# Antibody side chains against ThiS

An antibody at this site must satisfy charged side chains and exposed backbone while also covering the nonpolar groups beside them, on a surface built from strands, loops and a helix. The target is the thiamine biosynthesis protein ThiS from Actinomycetes. All structures and binding effects here are computed estimates, untested by experiment.

Target sequence: MNVTVNGKDVELDGNATVATLLDTLGFPDKGVAVALDWAVLPRSEWDRELPDGAKVEVVTAVQGG

Starting antibody Fv: VH: QVQLVQSGAEVKKPGASVKVSCKAFGYTFTNYLMHWVRQAPGQGLEWVGWINPKSGHTRYAQKFQGRVTMTRDTSISTAYMELSRLRSDDTAVYYCARPGNVVEWYLDSWGQGTMVTVSS VL: DIQMTQSPSSVSASVGDRVTIACQASQYIGNDLNWYQQRPGKAPQLLIYAASNLHSGVPSRFSGSGSGTDFTLTINSLQPEDFATYYCQQDKRDVYTFGGGTKLEIK

In silico complex, binder last:
């Protein structure tokens, strides 16, 4: 499946979730907020499968060292 | 200071495998992807793939799928790239490189490179 | 894959000259285009990210412009240390590709 993450195009497994997306791309476990298709996605919903073509925005406090 | 230190030069015969290492210093190894890029003598840069050191997830360029394996050992902050069934056109300098962060994907820090020579 | 085409493949110039290097993507990449400098025998170094942002410590004589598919690196008033090979690279996708490089030589 294909999704957009912070304007970047990413190919994921067909059953990917927000949780697996964050883990795959190396986002931290904490201090992260997620929007799916411009709507805030609460952490309780991070285990739902992403739709193909989903637009995901990830906001994090992590900066490059 | 961020520093990536790679293993020494290798000479291999066609059909063999090579495993290049990249030891990370000056940052939390598991917080950044590690990329591998190669450069044949007199040629341009060619992206090989990345590994997420935390999870072990990988992405490989299609050209290398089936021949490259990227691994890591988080206890020594070291990433590895193994290339199998070597051919003469795999002769190149192999670089590891780290992105700036999880949002900005430019390759900020580079290792010194490892020359791999494949000849009969 | 997104193909990146650089031109020219090489250019001869003198200290003090202005040089422009072009990079074209085979499909839309927004501003997800980085420029690297590689001196002989050295690893590449980042110059410009996101098409136009100078990386920390990069002299202001370097500038980047463009969006979509057409991008330009400009070096104003060349210095002796600028003679190197320059690469563009797209990071629109997590499968990266580089341009073929532009070698900048002293005339």
């Amino acid at each position: 499946m294909n999704v957009t993450v912070n304007g970047k195009d990413v190919e994921l497994d067909g059953n990917a979730t927000v949780a697996t997306l964050l883990d795959t791309l190396g986002f931290p476990d904490k201090g992260v907020a997620v929007a799916l298709d411009w709507a805030v996605l609460p952490r309780s919903e991070w285990d739902r499968e992403l739709p193909d073509g989903a637009k995901v925005e990830v906001v994090t406090a992590v900066q490059g060292g | 200071q961020v520093q990536l230190v790679q293993s020494g030069a290798e000479v291999k015969k066609p059909g063999a495998s090579v495993k290049v290492s990249c030891k990370a210093f000056g940052y939390t190894f598991t917080n950044y992807l590690m990329h591998w890029v190669r450069q044949a003598p007199g040629q341009g840069l060619e992206w090989v793939g990345w590994i997420n050191p935390k999870s072990g997830h990988t992405r490989y360029a299609q050209k290398f799928q089936g021949r490259v394996t990227m691994t890591r050992d988080t206890s020594i902050s070291t990433a590895y790239m193994e290339l199998s069934r070597l051919r003469s056109d795999d002769t190149a300098v192999y670089y590891c490189a780290r992105p700036g962060n999880v949002v900005e994907w430019y390759l900020d820090s580079w290792g010194q490179g490892t020359m791999v020579t494949v000849s009969s | 894959d997104i193909q990146m085409t650089q031109s020219p493949s090489s250019v001869s110039a003198s200290v003090g000259d202005r040089v422009t290097i072009a990079c074209q993507a085979s499909q839309y990449i927004g501003n997800d285009l980085n420029w690297y400098q590689q001196r002989p025998g050295k690893a590449p170094q980042l110059l410009i990210y996101a098409a136009s942002n100078l990386h920390s410590g990069v002299p202001s004589r370097f500038s980047g412009s463009g969006s979509g598919t057409d991008f330009t690196l400009t070096i104003n008033s060349l210095q002796p240390e600028d003679f190197a090979t320059y690469y563009c690279q797209q990071d629109k996708r997590d499968v990266y590709t580089f341009g073929g490089g532009t070698k900048l030589e002293i005339k």

HC and LC mark the antibody's heavy and light chains, each numbered sequentially; residues without either label belong to ThiS.

## Valine in place of HC Arg98

For this replacement at the base of CDR-H3, predicted binding is lower than for the starting design. The arginine has no stable target contact, yet the valine candidate cannot be placed reliably on ThiS. Arginine may support the loop's shape, but the contacts offer no explanation.

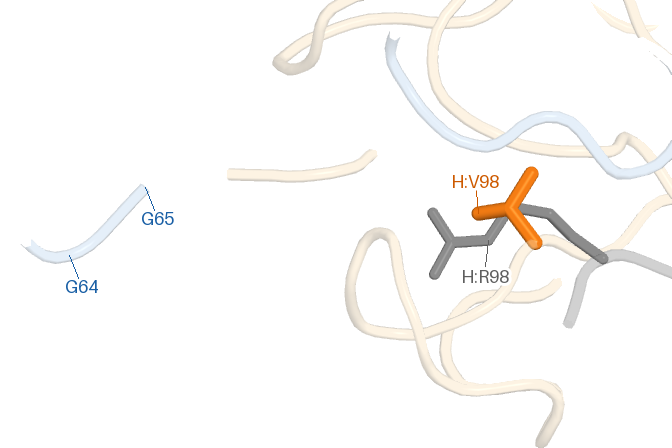
Valine in place of HC Arg98 near Gly64 and Gly65, with the old side chain gray, the new one orange and target residues blue. Here and below, any dashes link polar atoms that lie close in one sampled model; the text counts only contacts that most of the models share.

## Serine in place of HC Tyr32, valine in place of HC His57

Assessed with both replacements, the binder is predicted to underperform the running best. In CDR-H1, tyrosine hydrogen-bonds to the backbone of Gln63 and Gly65, whereas serine only grazes Gly26. In CDR-H2, valine keeps little of histidine's packing against Thr24. New contacts elsewhere with Gly26 and Pro28 apparently fail to compensate, though neither replacement can be blamed individually.

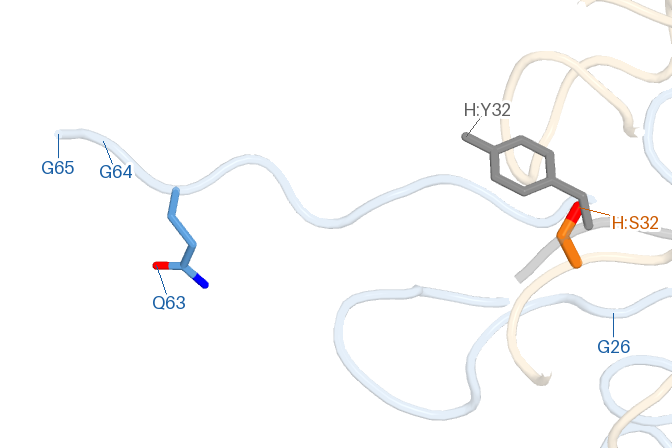
Serine in place of HC Tyr32, with Gly26, Gln63, Gly64 and Gly65.

## Tyrosine in place of LC Asp94

Modelled binding strength for this CDR-L3 variant seems lower than for the running best. Aspartate pairs its backbone with that of Asp9 and rests against Val10. With tyrosine, the binding arrangement becomes uncertain, perhaps because the ring is too bulky here.

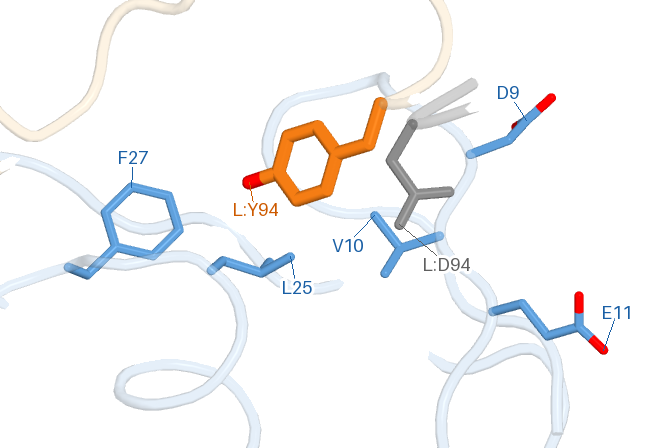
Tyrosine in place of LC Asp94, with Asp9, Val10 and Leu25.

## Glutamine in place of HC Val103

Judged against the running best, this CDR-H3 replacement confers no predicted change in binding. Valine brushes Asn6, Lys8, Phe27 and Thr60, while glutamine hydrogen-bonds to the Val58 backbone. That bond may only repay the cost of taking an amide out of water. Valine stays.

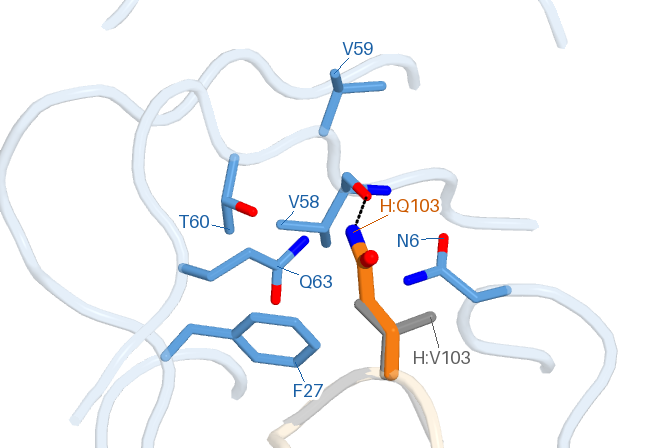
Glutamine in place of HC Val103, with Phe27, Val58 and Thr60.

## Asparagine in place of HC Tyr32, isoleucine in place of LC Asp94

This pair probably makes no difference to binding, as modelled. Both original residues' hydrogen bonds disappear, leaving asparagine skimming Gly26 and isoleucine skimming Asp9 and Leu25. HC Asn52 also loses its bond to Thr24, but packing spreads along the target loop from Gly26 to Pro28, possibly balancing the losses. Neither replacement is kept.

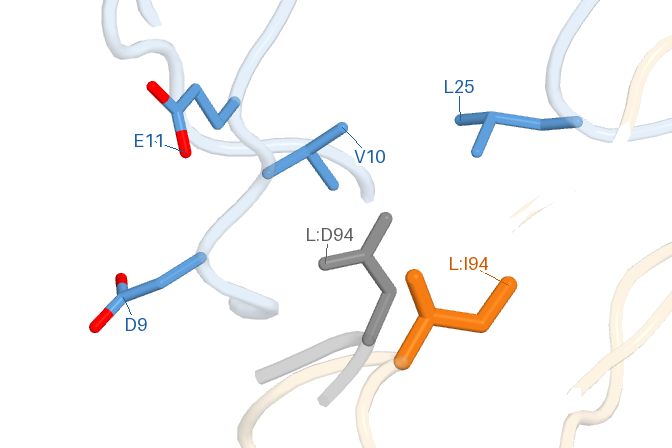
Isoleucine in place of LC Asp94, with Asp9, Val10, Glu11 and Leu25.

## Serine in place of HC Arg59

All told, this CDR-H2 variant is predicted to bind far more weakly. Arginine hydrogen-bonds to the Glu11 backbone, and with serine no dependable complex emerges. Serine is probably too short to reach what may be an important anchor. The starting design remains the running best.

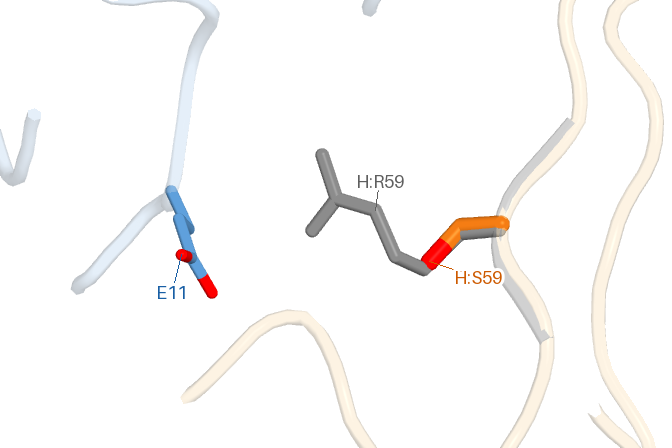
Serine in place of HC Arg59, overlaid on the earlier design's pose, with Glu11.

## Phenylalanine in place of HC Val103

For this candidate, predicted binding is higher. Where valine makes only glancing contact, phenylalanine lies against Phe27, Val58 and Val59. Burying this nonpolar patch under a large ring appears to outweigh the loss of a salt bridge from HC Lys54 to Asp29 and of hydrogen bonds from HC Tyr32 to Gly65 and LC Asp94 to Asp9. The candidate becomes the running best.

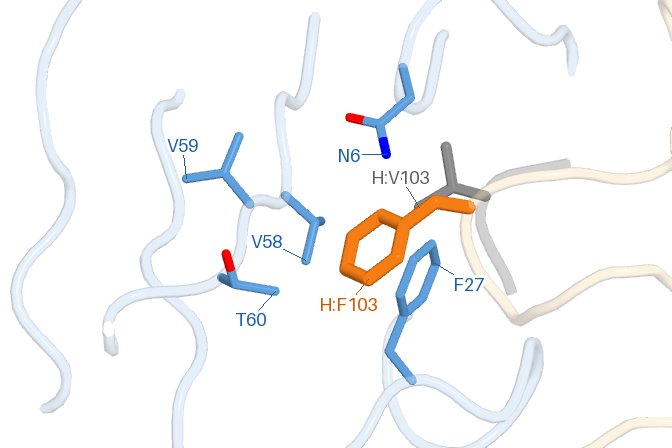
Phenylalanine in place of HC Val103, with Phe27, Val58 and Val59.

## Proline in place of HC Val102

Assessed with proline in CDR-H3, the binder is expected to perform like the running best. Proline keeps valine's contact with Phe27 and adds Pro28, while HC Trp50 gains Leu25. The extra packing brings no evident benefit, so valine stays.

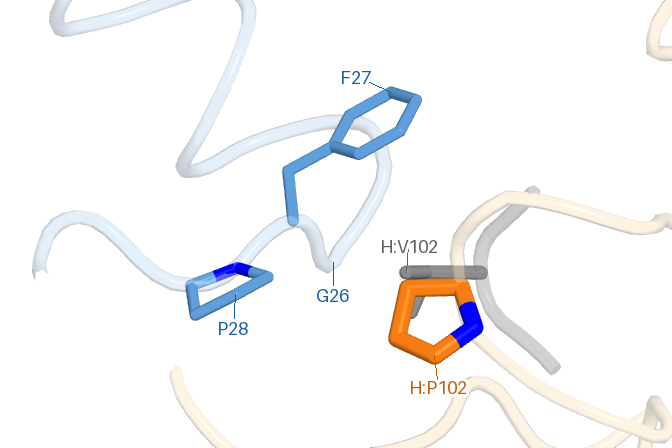
Proline in place of HC Val102, with Gly26, Phe27 and Pro28.

## Asparagine in place of HC Tyr32, isoleucine in place of LC Asp94, with HC Phe103

Computed binding strength for this variant seems level with the running best. Neither tyrosine nor asparagine now holds a steady target contact. Isoleucine settles against Leu25, which aspartate only brushes. Elsewhere, HC Trp50 shifts from Thr24 to Leu25, HC Leu33 meets Gly26 and the Asp29 salt bridge returns. Despite these contacts, the pair is not carried forward.

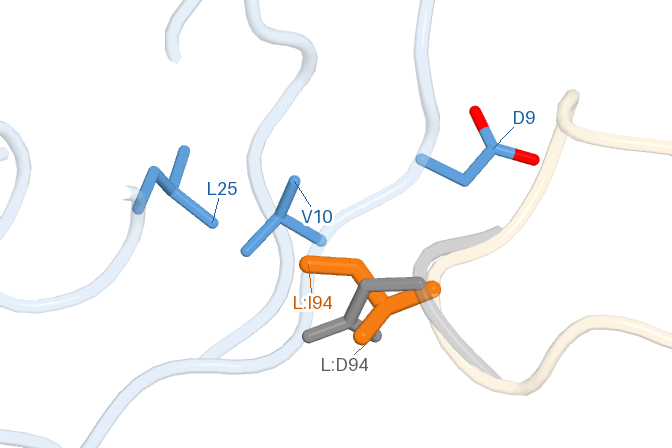
Isoleucine in place of LC Asp94, with Asp9, Val10 and Leu25.

## Phenylalanine in place of both HC Tyr106 and LC Tyr96

Judged against the running best, this pair confers improved predicted binding. Each replacement removes a hydroxyl, one in CDR-H3 and one in CDR-L3, but neither position steadily touches ThiS before or after. HC Trp50 gains packing against Leu25. The effect may be indirect, through how the antibody's loops sit together, and cannot be assigned to either replacement. Both are kept.

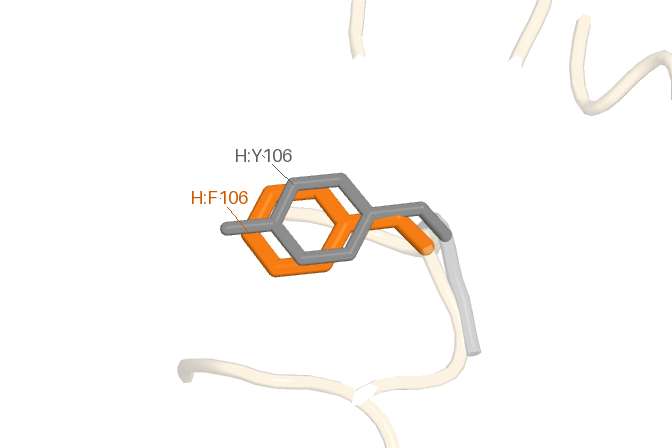
Phenylalanine in place of HC Tyr106, with no target residue close enough to show.

## Glycine in place of HC Phe103

This replacement probably impairs binding, according to the prediction. The ring covers Phe27, Val58, Val59 and Thr60, whereas glycine scarcely reaches Phe27. LC Asp94 regains its backbone bond to Asp9, apparently too little to make up for the uncovered patch. Phenylalanine stays.

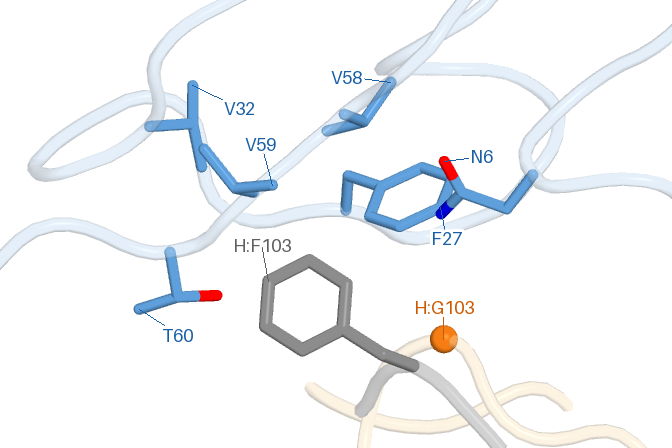
Glycine in place of HC Phe103, with Phe27, Val58, Val59 and Thr60.

## Isoleucine in place of LC Asp94

All told, this variant is predicted to bind more strongly, and it becomes the running best. Local contacts explain little: aspartate lightly touches Asp9, Val10 and Leu25, and isoleucine merely grazes Asp9. The gain may arise across the interface, where HC Asn52 and HC Ser55 form hydrogen bonds to Asp23 and HC Leu33 meets Gly26, although Thr24 loses its packing with HC Trp50 and its bond to HC Asn52.

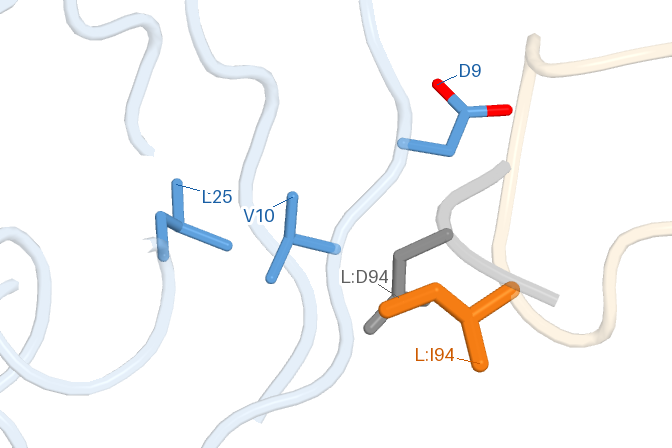
Isoleucine in place of LC Asp94, beside Asp9, Val10 and Leu25.

## Glutamine in place of HC Phe103

For this candidate, predicted binding is lower. Phenylalanine nestles among Phe27, Pro28, Val32 and Val58, while glutamine lies against Phe27 and Thr60. A flexible, polar amide seems a poorer match for this greasy surface, consistent with its earlier tie with valine. The ring is retained.

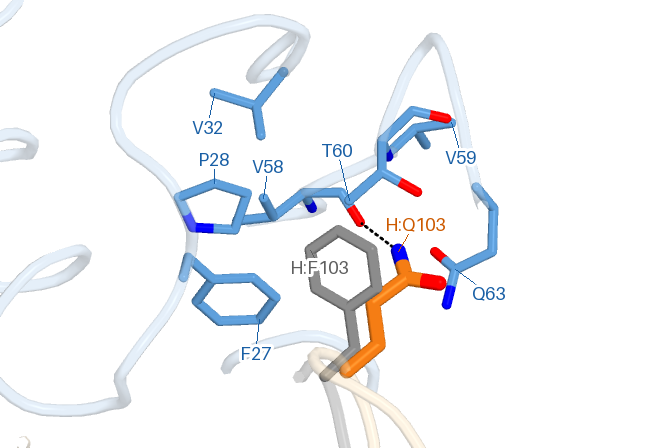
Glutamine in place of HC Phe103, with Phe27, Pro28, Val32, Val58 and Thr60.

## Proline in place of HC Val102, with LC Ile94

Assessed in this setting, the proline candidate is predicted to match the running best. Either residue rests against Pro28, suggesting that both compact nonpolar side chains serve equally well. Valine stays.

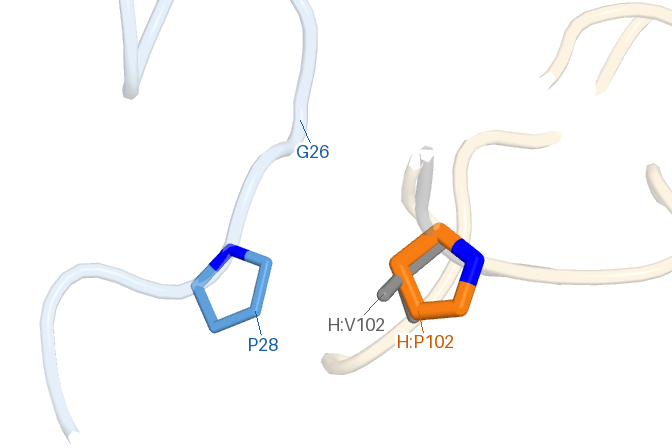
Proline in place of HC Val102, with Gly26 and Pro28.

## Aspartate in place of HC Asn31

Predicted binding strength for this CDR-H1 variant seems level with the running best. Both residues only skim Gly26, and the added charge has no apparent partner. Asparagine stays.

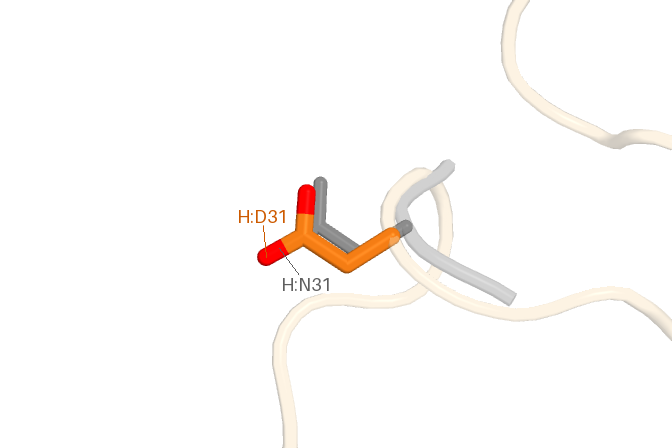
Aspartate in place of HC Asn31, with no target residue close enough to show.

## The resulting design and what ThiS favors

The overall best carries phenylalanine in place of HC Val103, HC Tyr106 and LC Tyr96, and isoleucine in place of LC Asp94. It is predicted to bind far better than the starting design, with a confidently modelled interface.

Final sequence: VH: QVQLVQSGAEVKKPGASVKVSCKAFGYTFTNYLMHWVRQAPGQGLEWVGWINPKSGHTRYAQKFQGRVTMTRDTSISTAYMELSRLRSDDTAVYYCARPGNVFEWFLDSWGQGTMVTVSS VL: DIQMTQSPSSVSASVGDRVTIACQASQYIGNDLNWYQQRPGKAPQLLIYAASNLHSGVPSRFSGSGSGTDFTLTINSLQPEDFATYYCQQDKRIVFTFGGGTKLEIK

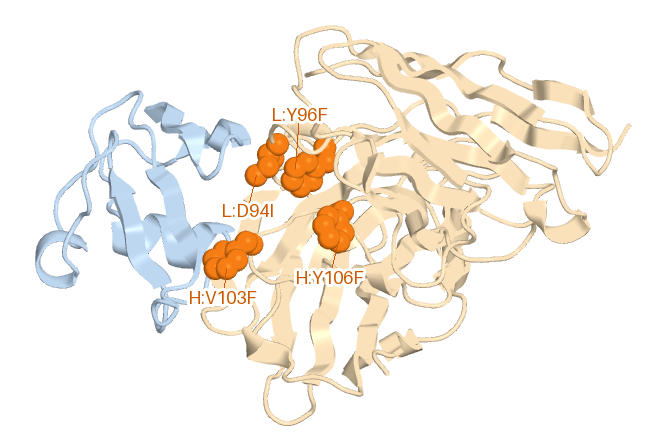
The final complex, with ThiS pale blue, the antibody pale orange and the replaced side chains as orange spheres.

The predictions favor a large nonpolar ring at HC 103, covering the patch around Phe27 and Val58, with valine or proline at HC 102 against Pro28. They also favor isoleucine at LC 94, at least with HC Tyr32 retained, and the phenylalanine pair at HC 106 and LC 96, probably for indirect reasons.

In the modelled interface, HC Leu33 and HC Trp50 cover Leu25, HC His57 meets Thr24, and HC Trp105 lies against Lys8 and Val10. Polar partners complete the site: LC Asp32 and LC Asp91 form salt bridges with Lys8, HC Asn52 and HC Ser55 hydrogen-bond to Asp23, LC Lys92 bonds to the backbone of Gly7 and Asp9, and HC Arg59 reaches that of Glu11.

The predictions argue most strongly against serine at HC 59. They also disfavor valine at HC 98, tyrosine at LC 94, small or polar residues at HC 103, and shrinking HC Tyr32 and HC His57 together.